# Designing a minibinder against a bacterial enoyl-CoA hydratase

The target is enoyl-CoA hydratase from bacteria.

Target sequence: MSSERDREREQERAPALDPAPEPVLWEQRGHIGYIRLNRPEQLNAINRAMLDALGALIEQIGRQTRDIRVVVIEGAGRAFSAGADLKERQTMGSPEDIRQSIHRIKAVLTALEQLPQPTIAALSGLAFGGGLELALACDFRYAVRGVKLGLTEVGLGIIPGGGGTQRLPRLIGAARAKELILTARRITAEQAYELGLLSGVADDMALLHASISQLAAELLRAAPIAVYQAKLAINRGLDADLHTGMDVETAAYEVTIPTKDRQEALEAFRAKRAPHFTGE

Starting binder, 94 residues: MFESFEFNLRIEGDEVYYELRFLVSDEDELNAESYRRYIRELRELLRYLRRRRRRARRNGYSRRVIAQLSELIRAVRRAIRFYGRLLRRALRRQ

Structure prediction before any mutation:
């Protein structure tokens, strides 16, 4: 008779670990794509390989807007991301290497922000520096209660180089952004929610995933082209004065007029049924 | 094995690791039928976890492991309540 403990250990063990060295994992379930940061032993520190993998995935996702309609970004292990890989940073011998590194992270995060699909950062663990900057490039941020967040770069003698000095004040105002950035202060998910940085705070990881799944389902019920154009209108409109922003909105609206989904919505309404959108 | 979510649990030393990921399909996931299924399956998971915790106590797992299993049980109860609220909202729309 094997002990109950032995059976429980056998039953409870994860499948044999396949130590895939891939710094980022991709999984698609239906119309939802999951990007998982996968350097958990290094708290998902962002190195060149991770940026290259993220950039490639983002490019692919942007070409597949009918098939991939919502993107969730998450971290393996106990962190979302601790930020730039400092060991890799130590290997940069020239100012030009450093400049190229900064340009690379900016380019990847800009491409993420510019995705047509809504993007959701699942902050089940800490997000610092470049890790928080990655989350700031998403449309939605949900965190587990007690998770710590911060743009901590000034404590290392540098500044946020992946958009933190720009995206954070646009979300929470300049005064609060300076308070966090200039002190390198770390805050809790609860504090971040009060500031407007987060879309929601969940009591635990199960509720985090449930909340994100509910949001994804709501996004999937809508016509994909309309969602993408509304996101575009908001983001590009906010980069301009109100008058110009109204023109951006008109152009985005025009893209929806010839769609089959717009016709389907009208027919479904007349037939008193739920619409079935195809992204055409 | 569940239709509405993936669940994985492993215990290594004094740590409990788990993953609970809800599977979302197209438009049907915002209705009462779906929420009832989620609640039913989460209740099954809850029963499994309670048995697992009892077994772990009998088999001499540490107080730290038992506490983490208890927290997971509480998290599943919170998820059941979350979907319960969504179910009530969906029924009012009918």
């Amino acid at each position: 008779m094997s002990s109950e403990r032995d059976r429980e250990r056998e039953q409870e063990r994860a499948p044999a670990l396949d130590p895939a060295p891939e710094p980022v994992l991709w999984e698609q379930r239906g119309h939802i794509g999951y990007i998982r940061l996968n350097r958990p032993e290094q708290l998902n520190a962002i190195n060149r390989a991770m940026l290259d993998a993220l950039g490639a995935l983002i490019e692919q996702i942007g070409r597949q807007t009918r098939d991939i309609r919502v993107v969730v970004i998450e971290g393996a292990g106990r962190a979302f991301s601790a930020g730039a890989d400092l060991k890799e940073r130590q290997t940069m011998g020239s100012p030009e290497d450093i400049r190229q590194s900064i340009h690379r992270i900016k380019a990847v995060l800009t491409a993420l922000e510019q995705l047509p699909q809504p993007t959701i950062a699942a902050l089940s663990g800490l997000a610092f520096g470049g890790g928080l900057e990655l989350a700031l490039a998403c449309d939605f941020r949900y965190a587990v209660r007690g998770v710590k967040l911060g743009l901590t770069e000034v404590g290392l003698g540098i500044i946020p180089g992946g958009g933190g000095t720009q995206r954070l004040p646009r979300l929470i105002g300049a005064a609060r952004a300076k308070e966090l950035i200039l002190t390198a202060r770390r805050i809790t998910a609860e504090q971040a929610y009060e500031l407007g940085l987060l879309s929601g705070v969940a009591d635990d990881m199960a509720l985090l995933h449930a909340s994100i799944s509910q949001l994804a389902a709501e996004l999937l019920r809508a016509a994909p082209i309309a969602v993408y154009q509304a996101k575009l209108a908001i983001n590009r409109g906010l980069d301009a004065d109100l008058h110009t922003g109204m023109d951006v909105e008109t152009a985005a609206y025009e893209v929806t007029i010839p769609t089959k989904d717009r016709q389907e919505a009208l027919e479904a309404f007349r037939a008193k049924r739920a619409p079935h959108f195809t992204g055409e | 094995m569940f239709e509405s979510f993936e669940f994985n649990l492993r215990i290594e030393g004094d740590e409990v690791y788990y993953e609970l990921r809800f599977l979302v399909s197209d438009e049907d996931e915002l209705n009462a039928e779906s929420y009832r299924r989620y609640i039913r399956e989460l209740r099954e998971l809850l029963r499994y976890l309670r048995r697992r915790r009892r077994r772990a106590r009998r088999n001499g797992y540490s107080r730290r492991v038992i506490a983490q299993l208890s927290e997971l049980i509480r998290a599943v109860r919170r998820a059941i309540r979350f979907y319960g609220r969504l179910l009530r909202r969906a029924l009012r729309r009918q």

Every structure and ranking described here is computed; none has been measured.

## 1. Val24, Glu33, Tyr38 and Gln94

What happens to the starting design, which is the first current lead, with proline in place of Val24, aspartate in place of Glu33, phenylalanine in place of Tyr38 and arginine in place of Gln94?

Result: the four-edit variant ranks far lower, and the lead is unchanged. Val24 sits in a binder loop, where it packs against the target's Ile32, Ser213 and Ala217. The other three residues make no steady contact with the target. With the edits in, the model no longer settles on a trustworthy placement, so there are no new contacts to compare. Proline restricts the backbone and may disturb the loop, but the edits came together and none can be singled out.

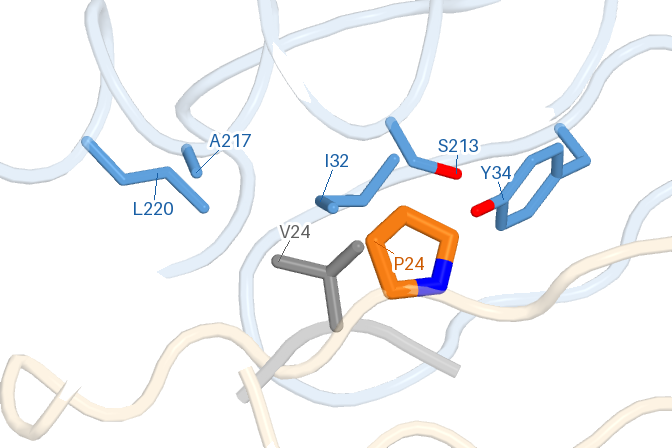
Proline in place of the binder's Val24 (old side chain gray, new one orange), with the target's Ile32, Tyr34, Ser213, Ala217 and Leu220 in blue. Each close-up shows one of several predicted models, with close polar atoms joined by dashes; a bond that most other predictions lack is treated as absent in the text.

## 2. Ala79 to serine

Ala79 lies on the binder's second helix, only marginally in touch with the target's Leu207. Does serine in place of Ala79 make more of this spot?

Result: this edit is expected to reduce affinity, and it is not kept. The prediction loses its dependable placement, so the contacts cannot show why. A plausible inference is that serine's polar hydroxyl is a poor match for the greasy side chain of Leu207.

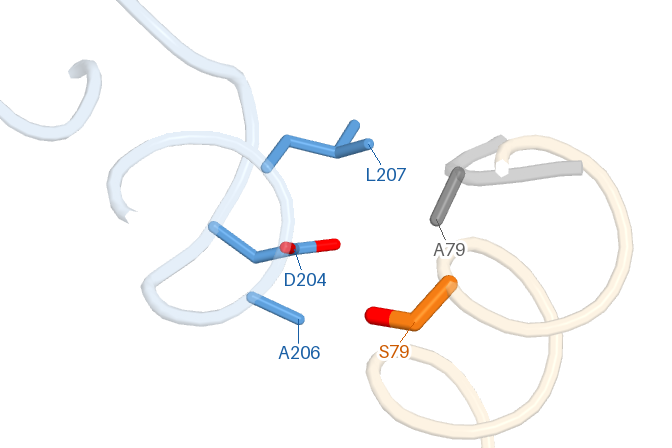
Serine in place of the binder's Ala79, with the target's Asp204, Ala206 and Leu207.

## 3. Ile11, Tyr35, Tyr61 and Ala75

How does the lead respond to asparagine in place of Ile11, glutamine in place of Tyr35, lysine in place of Tyr61 and histidine in place of Ala75?

Result: the combination ranks far lower, and the lead stands. Before the edits, Tyr35 hydrogen-bonds to the target's Gln214, Tyr61 packs on the target's Arg5, Ala75 packs on the target's Asp204, and Ile11 makes only slight contact with the target's Glu12. Afterwards no reliable placement remains. Lysine would bring positive charge towards Arg5, which may contribute, but the blame cannot be divided among four edits.

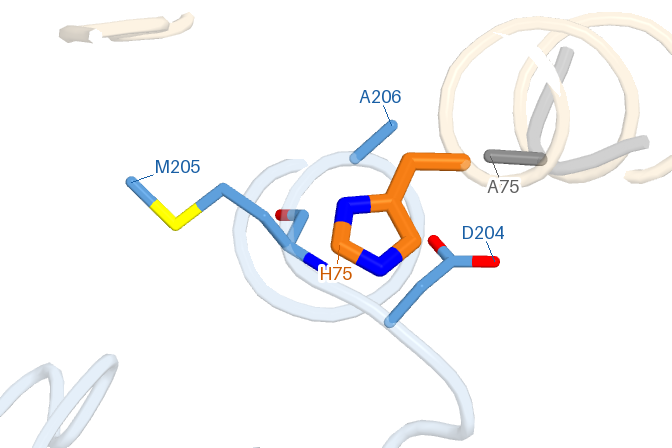
Histidine in place of the binder's Ala75, with the target's Asp204, Met205 and Ala206.

## 4. Ala79 to valine

What if the same helix position becomes larger and stays nonpolar, with valine in place of Ala79?

Result: the valine variant ranks far higher and becomes the current lead, so Val79 is carried forward. Where alanine had only a marginal contact, valine packs against the target's Ala206, Leu207 and Ala210. Nearby, the binder's Phe82 also gains packing on Ser211. There are losses too: Leu23 no longer packs on Arg29, nor Arg78 on Leu207. The likely reason for the gain is that valine's extra nonpolar surface suits this nonpolar patch.

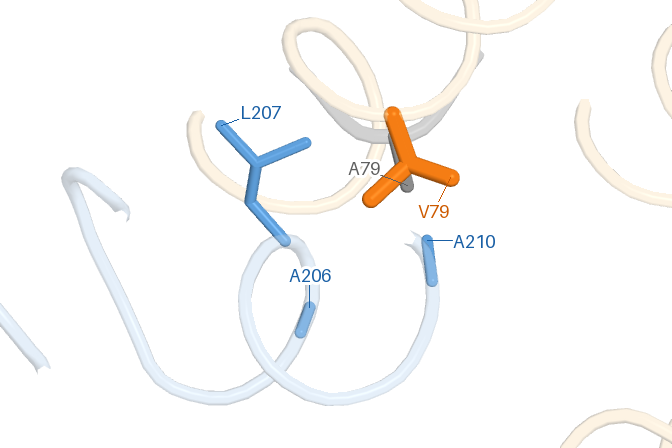
Valine in place of the binder's Ala79, with the target's Ala206, Leu207 and Ala210.

## 5. Arg10, Leu20, Arg21 and Asn59

Can the lead take histidine in place of Arg10, isoleucine in place of Leu20, lysine in place of Arg21 and methionine in place of Asn59?

Result: the set ranks about level with the lead and is not carried forward. Histidine loses Arg10's packing on the target's Glu12. Isoleucine keeps the packing on Ala206. Lysine keeps the salt bridge to the target's Glu74 and the packing on Arg29, but gives up Tyr34 and still sits near the like-charged Arg36. Position 59 has no steady contact either way. Much of the chemistry is conserved, which may be why little changes.

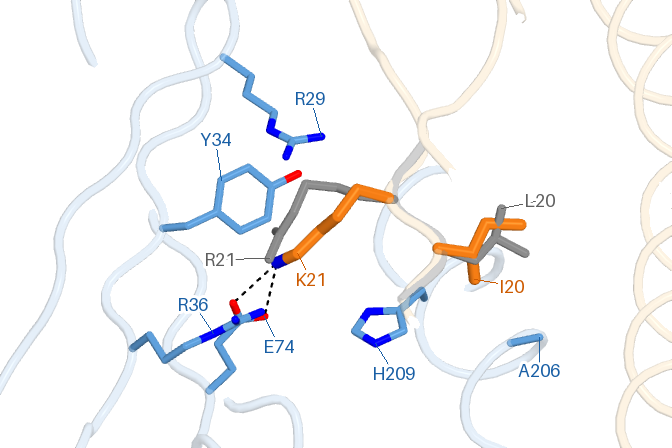
Lysine in place of Arg21 and isoleucine in place of Leu20 on the binder, with the target's Arg29, Tyr34, Arg36, Glu74, Ala206 and His209.

## 6. Leu86 to isoleucine

Leu86, on the second helix, packs on the target's Gln214. Does the branched shape of isoleucine in place of Leu86 matter?

Result: hardly at all; the two designs rank about the same, and Leu86 stays. Isoleucine keeps the packing on Gln214. Elsewhere, the binder's Asp26 gains a hydrogen bond and packing with the target's His31 and a salt bridge with its Arg69, while Leu20 loses its packing on Ala206. The side chains are equal in size and both nonpolar, which fits the small effect.

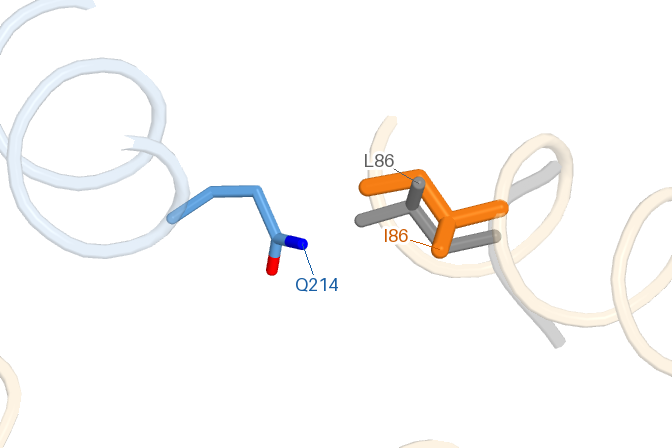
Isoleucine in place of the binder's Leu86, with the target's Gln214.

## 7. Arg52 to phenylalanine

On the first helix, Arg52 forms salt bridges with the target's Glu8 and Glu12. What does phenylalanine in place of Arg52 do?

Result: predicted affinity is essentially unchanged, and the lead keeps its arginine. Both salt bridges vanish, phenylalanine finds no steady contact to replace them, and Leu20 loses its packing on Ala206. The contacts alone would suggest a cost, so they don't explain this result. One inference is that these charge pairs add little here.

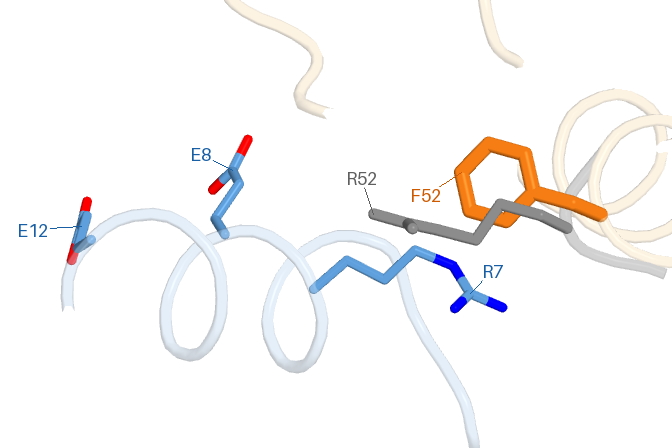
Phenylalanine in place of the binder's Arg52, with the target's Arg7, Glu8 and Glu12.

## 8. Arg52 to isoleucine

Does a nonpolar side chain without an aromatic ring, isoleucine in place of Arg52, behave differently?

Result: again there is no real change in rank, and the edit is not adopted. The salt bridges to Glu8 and Glu12 go, with nothing steady in their place. The binder also shifts on the target: its Arg21 gains a salt bridge with the target's Glu27, while its Arg93 comes near the like-charged Arg221. As with phenylalanine, losing the charge at position 52 appears tolerable.

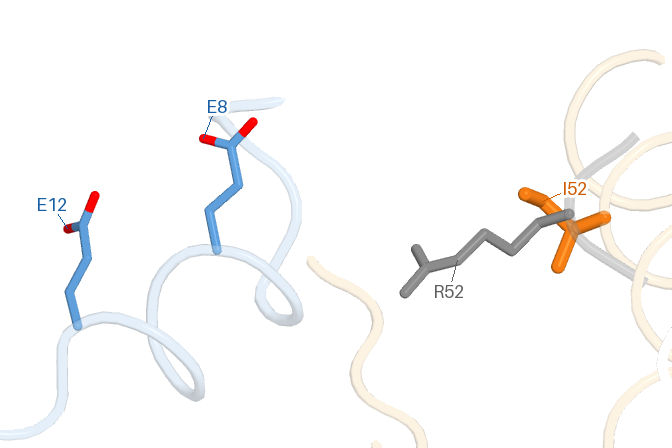
Isoleucine in place of the binder's Arg52, with the target's Glu8 and Glu12.

## 9. Tyr61 to phenylalanine

Is the hydroxyl of loop residue Tyr61 needed, or will phenylalanine in place of Tyr61 serve as well?

Result: the edited design ranks level with the lead, which stays as it is. In this lead, Tyr61 has no steady contact with the target, and neither does phenylalanine. Removing a hydroxyl that has no clear partner would be expected to matter little.

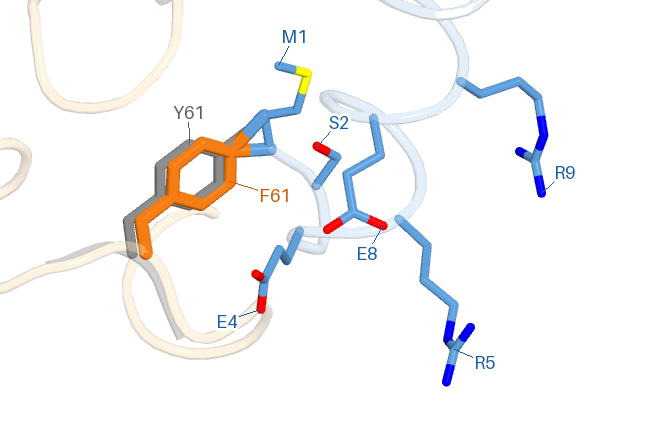
Phenylalanine in place of the binder's Tyr61, with the target's Met1, Ser2, Glu4, Arg5, Glu8 and Arg9.

## 10. Leu20, Leu30, Gly60 and Ala75

What follows from glutamate in place of Leu20, aspartate in place of Leu30, tryptophan in place of Gly60 and glutamate in place of Ala75?

Result: this variant ranks far lower, and none of its edits is kept. In the lead, Leu20 packs on the target's Ala206, Leu30 on Ala217, Glu218 and Arg221, and Ala75 on Asp204; Gly60 has no steady contact. The edited binder has no dependable placement. Glutamate at position 75 would set negative charge near the negative Asp204, a plausible problem, though the edits cannot be separated.

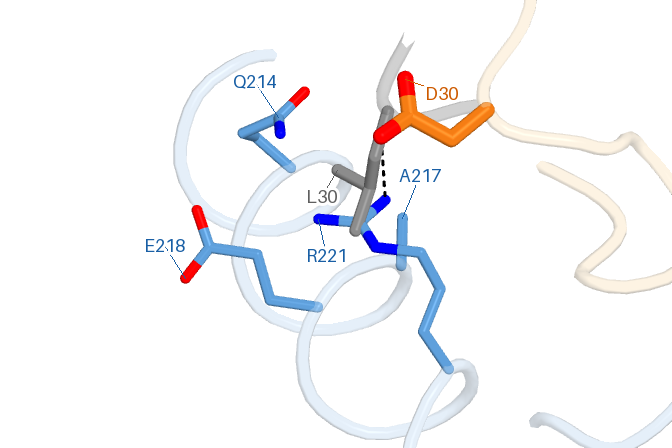
Aspartate in place of the binder's Leu30, with the target's Gln214, Ala217, Glu218 and Arg221.

## 11. Arg10, Leu20, Leu30 and Arg78

How does the lead fare with glutamine in place of Arg10, phenylalanine in place of Leu20, phenylalanine in place of Leu30 and glutamine in place of Arg78?

Result: the four edits together are expected to reduce affinity greatly, and the lead holds. Phe20 still packs on the target's Ala206, and Phe30 keeps Ala217 and Arg221 but loses Glu218. Gln10 drops the contact with Glu12. The sharpest loss is at position 78, where arginine's salt bridges to the target's Asp203 and Asp204 give way to slight contacts. The binder also shifts. Losing positive charge beside two aspartates is a likely contributor, not a proven cause.

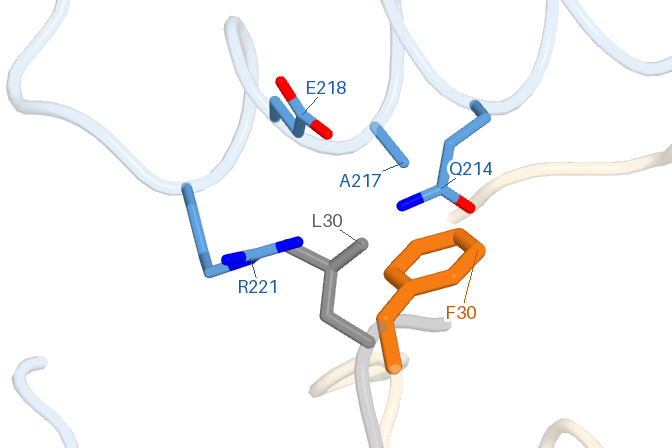
Phenylalanine in place of the binder's Leu30, with the target's Gln214, Ala217, Glu218 and Arg221.

## 12. Ala75 to valine

Valine in place of Ala79 has already been tried; what about valine in place of Ala75, on the same helix?

Result: this one ranks lower, and Ala75 stays. Valine still packs on the target's Asp204, so the local contact survives. Around it, Leu20 loses Ala206, Arg78 loses its packing on Asp203, and Phe82 loses Ser211, while Asp26 gains a hydrogen bond and packing with His31. The added bulk may unsettle neighboring contacts.

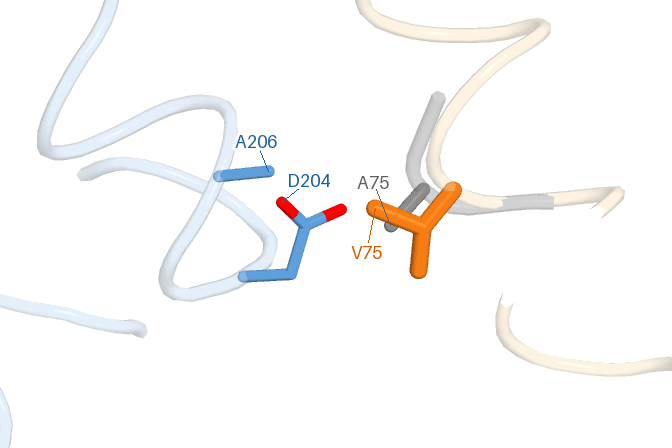
Valine in place of the binder's Ala75, with the target's Asp204 and Ala206.

## 13. Glu6, Glu12, Leu20 and Arg21

What changes with aspartate in place of Glu6, asparagine in place of Glu12, isoleucine in place of Leu20 and tyrosine in place of Arg21, all on the binder's first two strands?

Result: the variant ranks higher and becomes the current lead, carrying all four edits forward. Asp6 keeps the salt bridge to the target's Arg29 and is no longer close to the like-charged Glu27. Asn12 makes a slight contact with the target's Glu12, and Ile20 keeps Ala206. Tyr21 trades arginine's salt bridge with Glu74 for hydrogen bonds to Arg36 and Glu74, and packs on Arg29, Tyr34, Glu74 and His209. Removing positive charge beside two target arginines probably helps, but the edits were not tested apart.

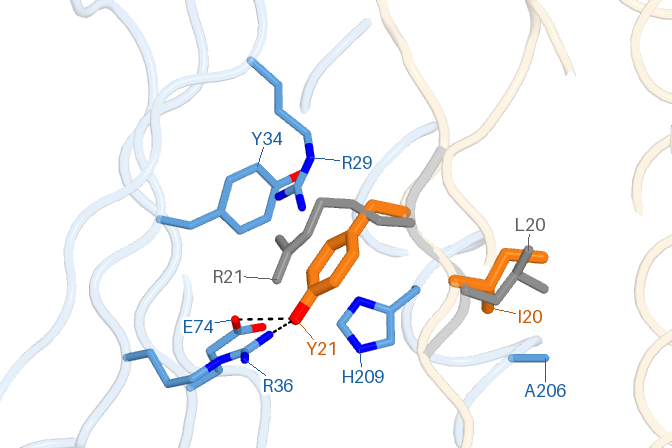
Tyrosine in place of Arg21 and isoleucine in place of Leu20 on the binder, with the target's Arg29, Tyr34, Arg36, Glu74, Ala206 and His209.

## 14. Ala75 to methionine

Would a long, flexible side chain, methionine in place of Ala75, fit the new lead?

Result: it ranks far lower, and the lead keeps alanine. Methionine still packs on the target's Asp204. The losses are at the binder's Tyr18, which gives up its packing on Met205 and Ala206 and its hydrogen bond to the backbone of Ala206. Methionine's greater size may be what disturbs this area.

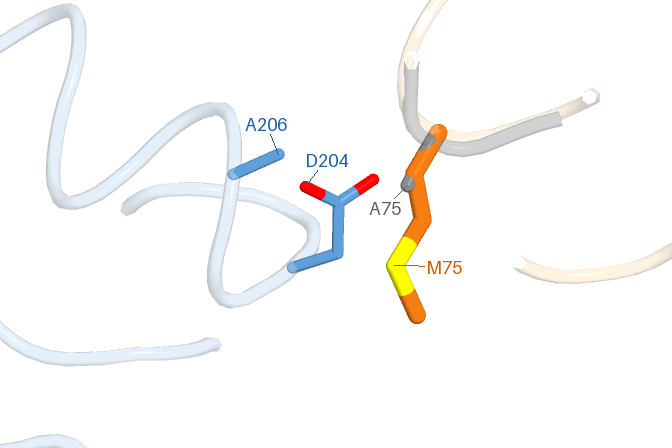
Methionine in place of the binder's Ala75, with the target's Asp204 and Ala206.

## 15. Asp6, Arg55, Tyr61 and Leu86

Does the lead withstand histidine in place of Asp6, glutamine in place of Arg55, leucine in place of Tyr61 and phenylalanine in place of Leu86?

Result: the combination ranks far lower and is dropped. Asp6's salt bridge to the target's Arg29 shrinks to a slight contact. Tyr61, which in this lead packs on Arg5 and hydrogen-bonds to its backbone, is replaced by a leucine with no steady contact. Arg55 had only a slight contact with Glu4, now gone, while Phe86 still packs on Gln214. The binder shifts, and Tyr18 and Leu23 lose packing. Losing the negative charge opposite Arg29 may matter, but the edits are inseparable.

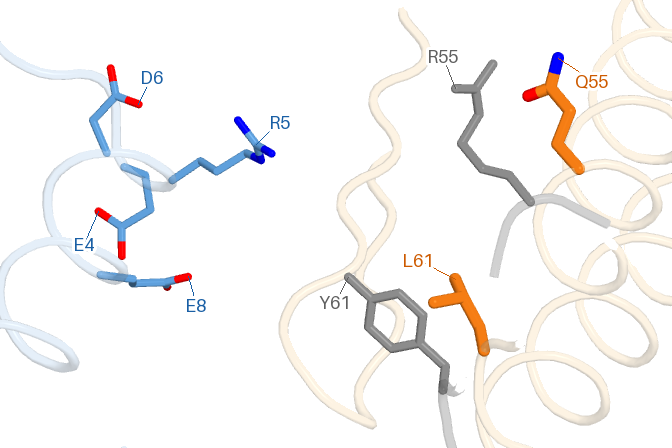
Leucine in place of Tyr61 and glutamine in place of Arg55 on the binder, with the target's Glu4, Arg5, Asp6 and Glu8.

## 16. Glu27 to asparagine

The binder's own Glu27 sits in a loop, without steady contact to the target. Does asparagine in place of Glu27 alter anything?

Result: the ranking is about the same, and Glu27 remains. Asparagine makes no steady contact either. With no target partner before or after, a neutral outcome is unsurprising.

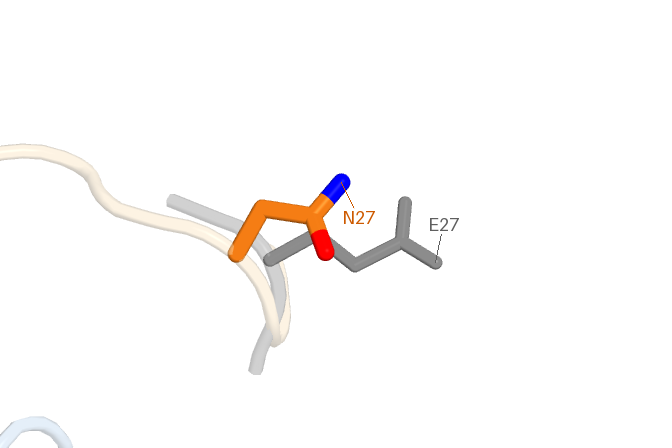
Asparagine in place of the binder's Glu27, with no target residue close enough to be drawn.

## 17. Phe22 to methionine

Phe22, on the second strand, packs on the target's His209, Ala210 and Ser213. Can methionine in place of Phe22 cover the same ground?

Result: the edit is expected to reduce affinity, and phenylalanine is retained. Methionine holds on to Ser213 but loses His209 and Ala210. Tyr35 gains packing on Gln214, which apparently does not compensate. The missing aromatic ring is the likeliest reason.

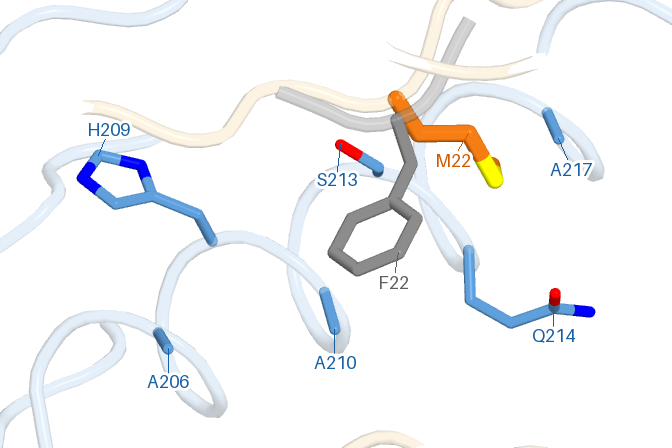
Methionine in place of the binder's Phe22, with the target's Ala206, His209, Ala210, Ser213, Gln214 and Ala217.

## The final design

The best design is the lead from round 13: the starting binder with Asp6, Asn12, Ile20, Tyr21 and Val79. It ranks far higher than the start.

Final binder sequence: MFESFDFNLRINGDEVYYEIYFLVSDEDELNAESYRRYIRELRELLRYLRRRRRRARRNGYSRRVIAQLSELIRAVRRVIRFYGRLLRRALRRQ

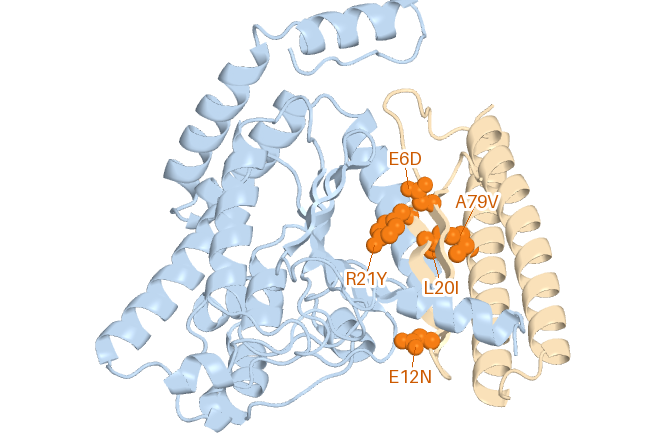
The whole final complex, with the target pale blue, the binder pale orange and the side chains that differ from the start shown as orange spheres.

## What this target wants from a binder

The predictions favor a nonpolar center framed by matched charges. The clearest lesson is at position 79, where valine suits the target's Ala206, Leu207 and Ala210, and serine does not. Phe22 deserves its place as an aromatic against His209 and Ala210. At position 20, isoleucine or leucine can serve Ala206.

Position 75, beside Asp204, is best left as small alanine: valine and methionine each rank lower alone, and histidine and glutamate appear only in sets that fail to place.

Around the center, charge should complement the target. An acid at position 6 faces Arg29, and Arg78 faces Asp203 and Asp204; replacing either coincides with a large drop, though always alongside other edits. Tyr21 looks well suited to the mixed surface of Arg29, Tyr34, Arg36, Glu74 and His209, with the same caution about shared credit.

Not every contact earns its keep. Arg52 could be replaced without a predicted cost in an earlier lead, despite its salt bridges, and position 86 accepts isoleucine. Tyr61 is less settled: phenylalanine was neutral before the tyrosine gained its contacts with Arg5, and leucine was tried only in a group. What to avoid, then, is a polar group at position 79, extra bulk at position 75, and the loss of the aromatic ring at position 22.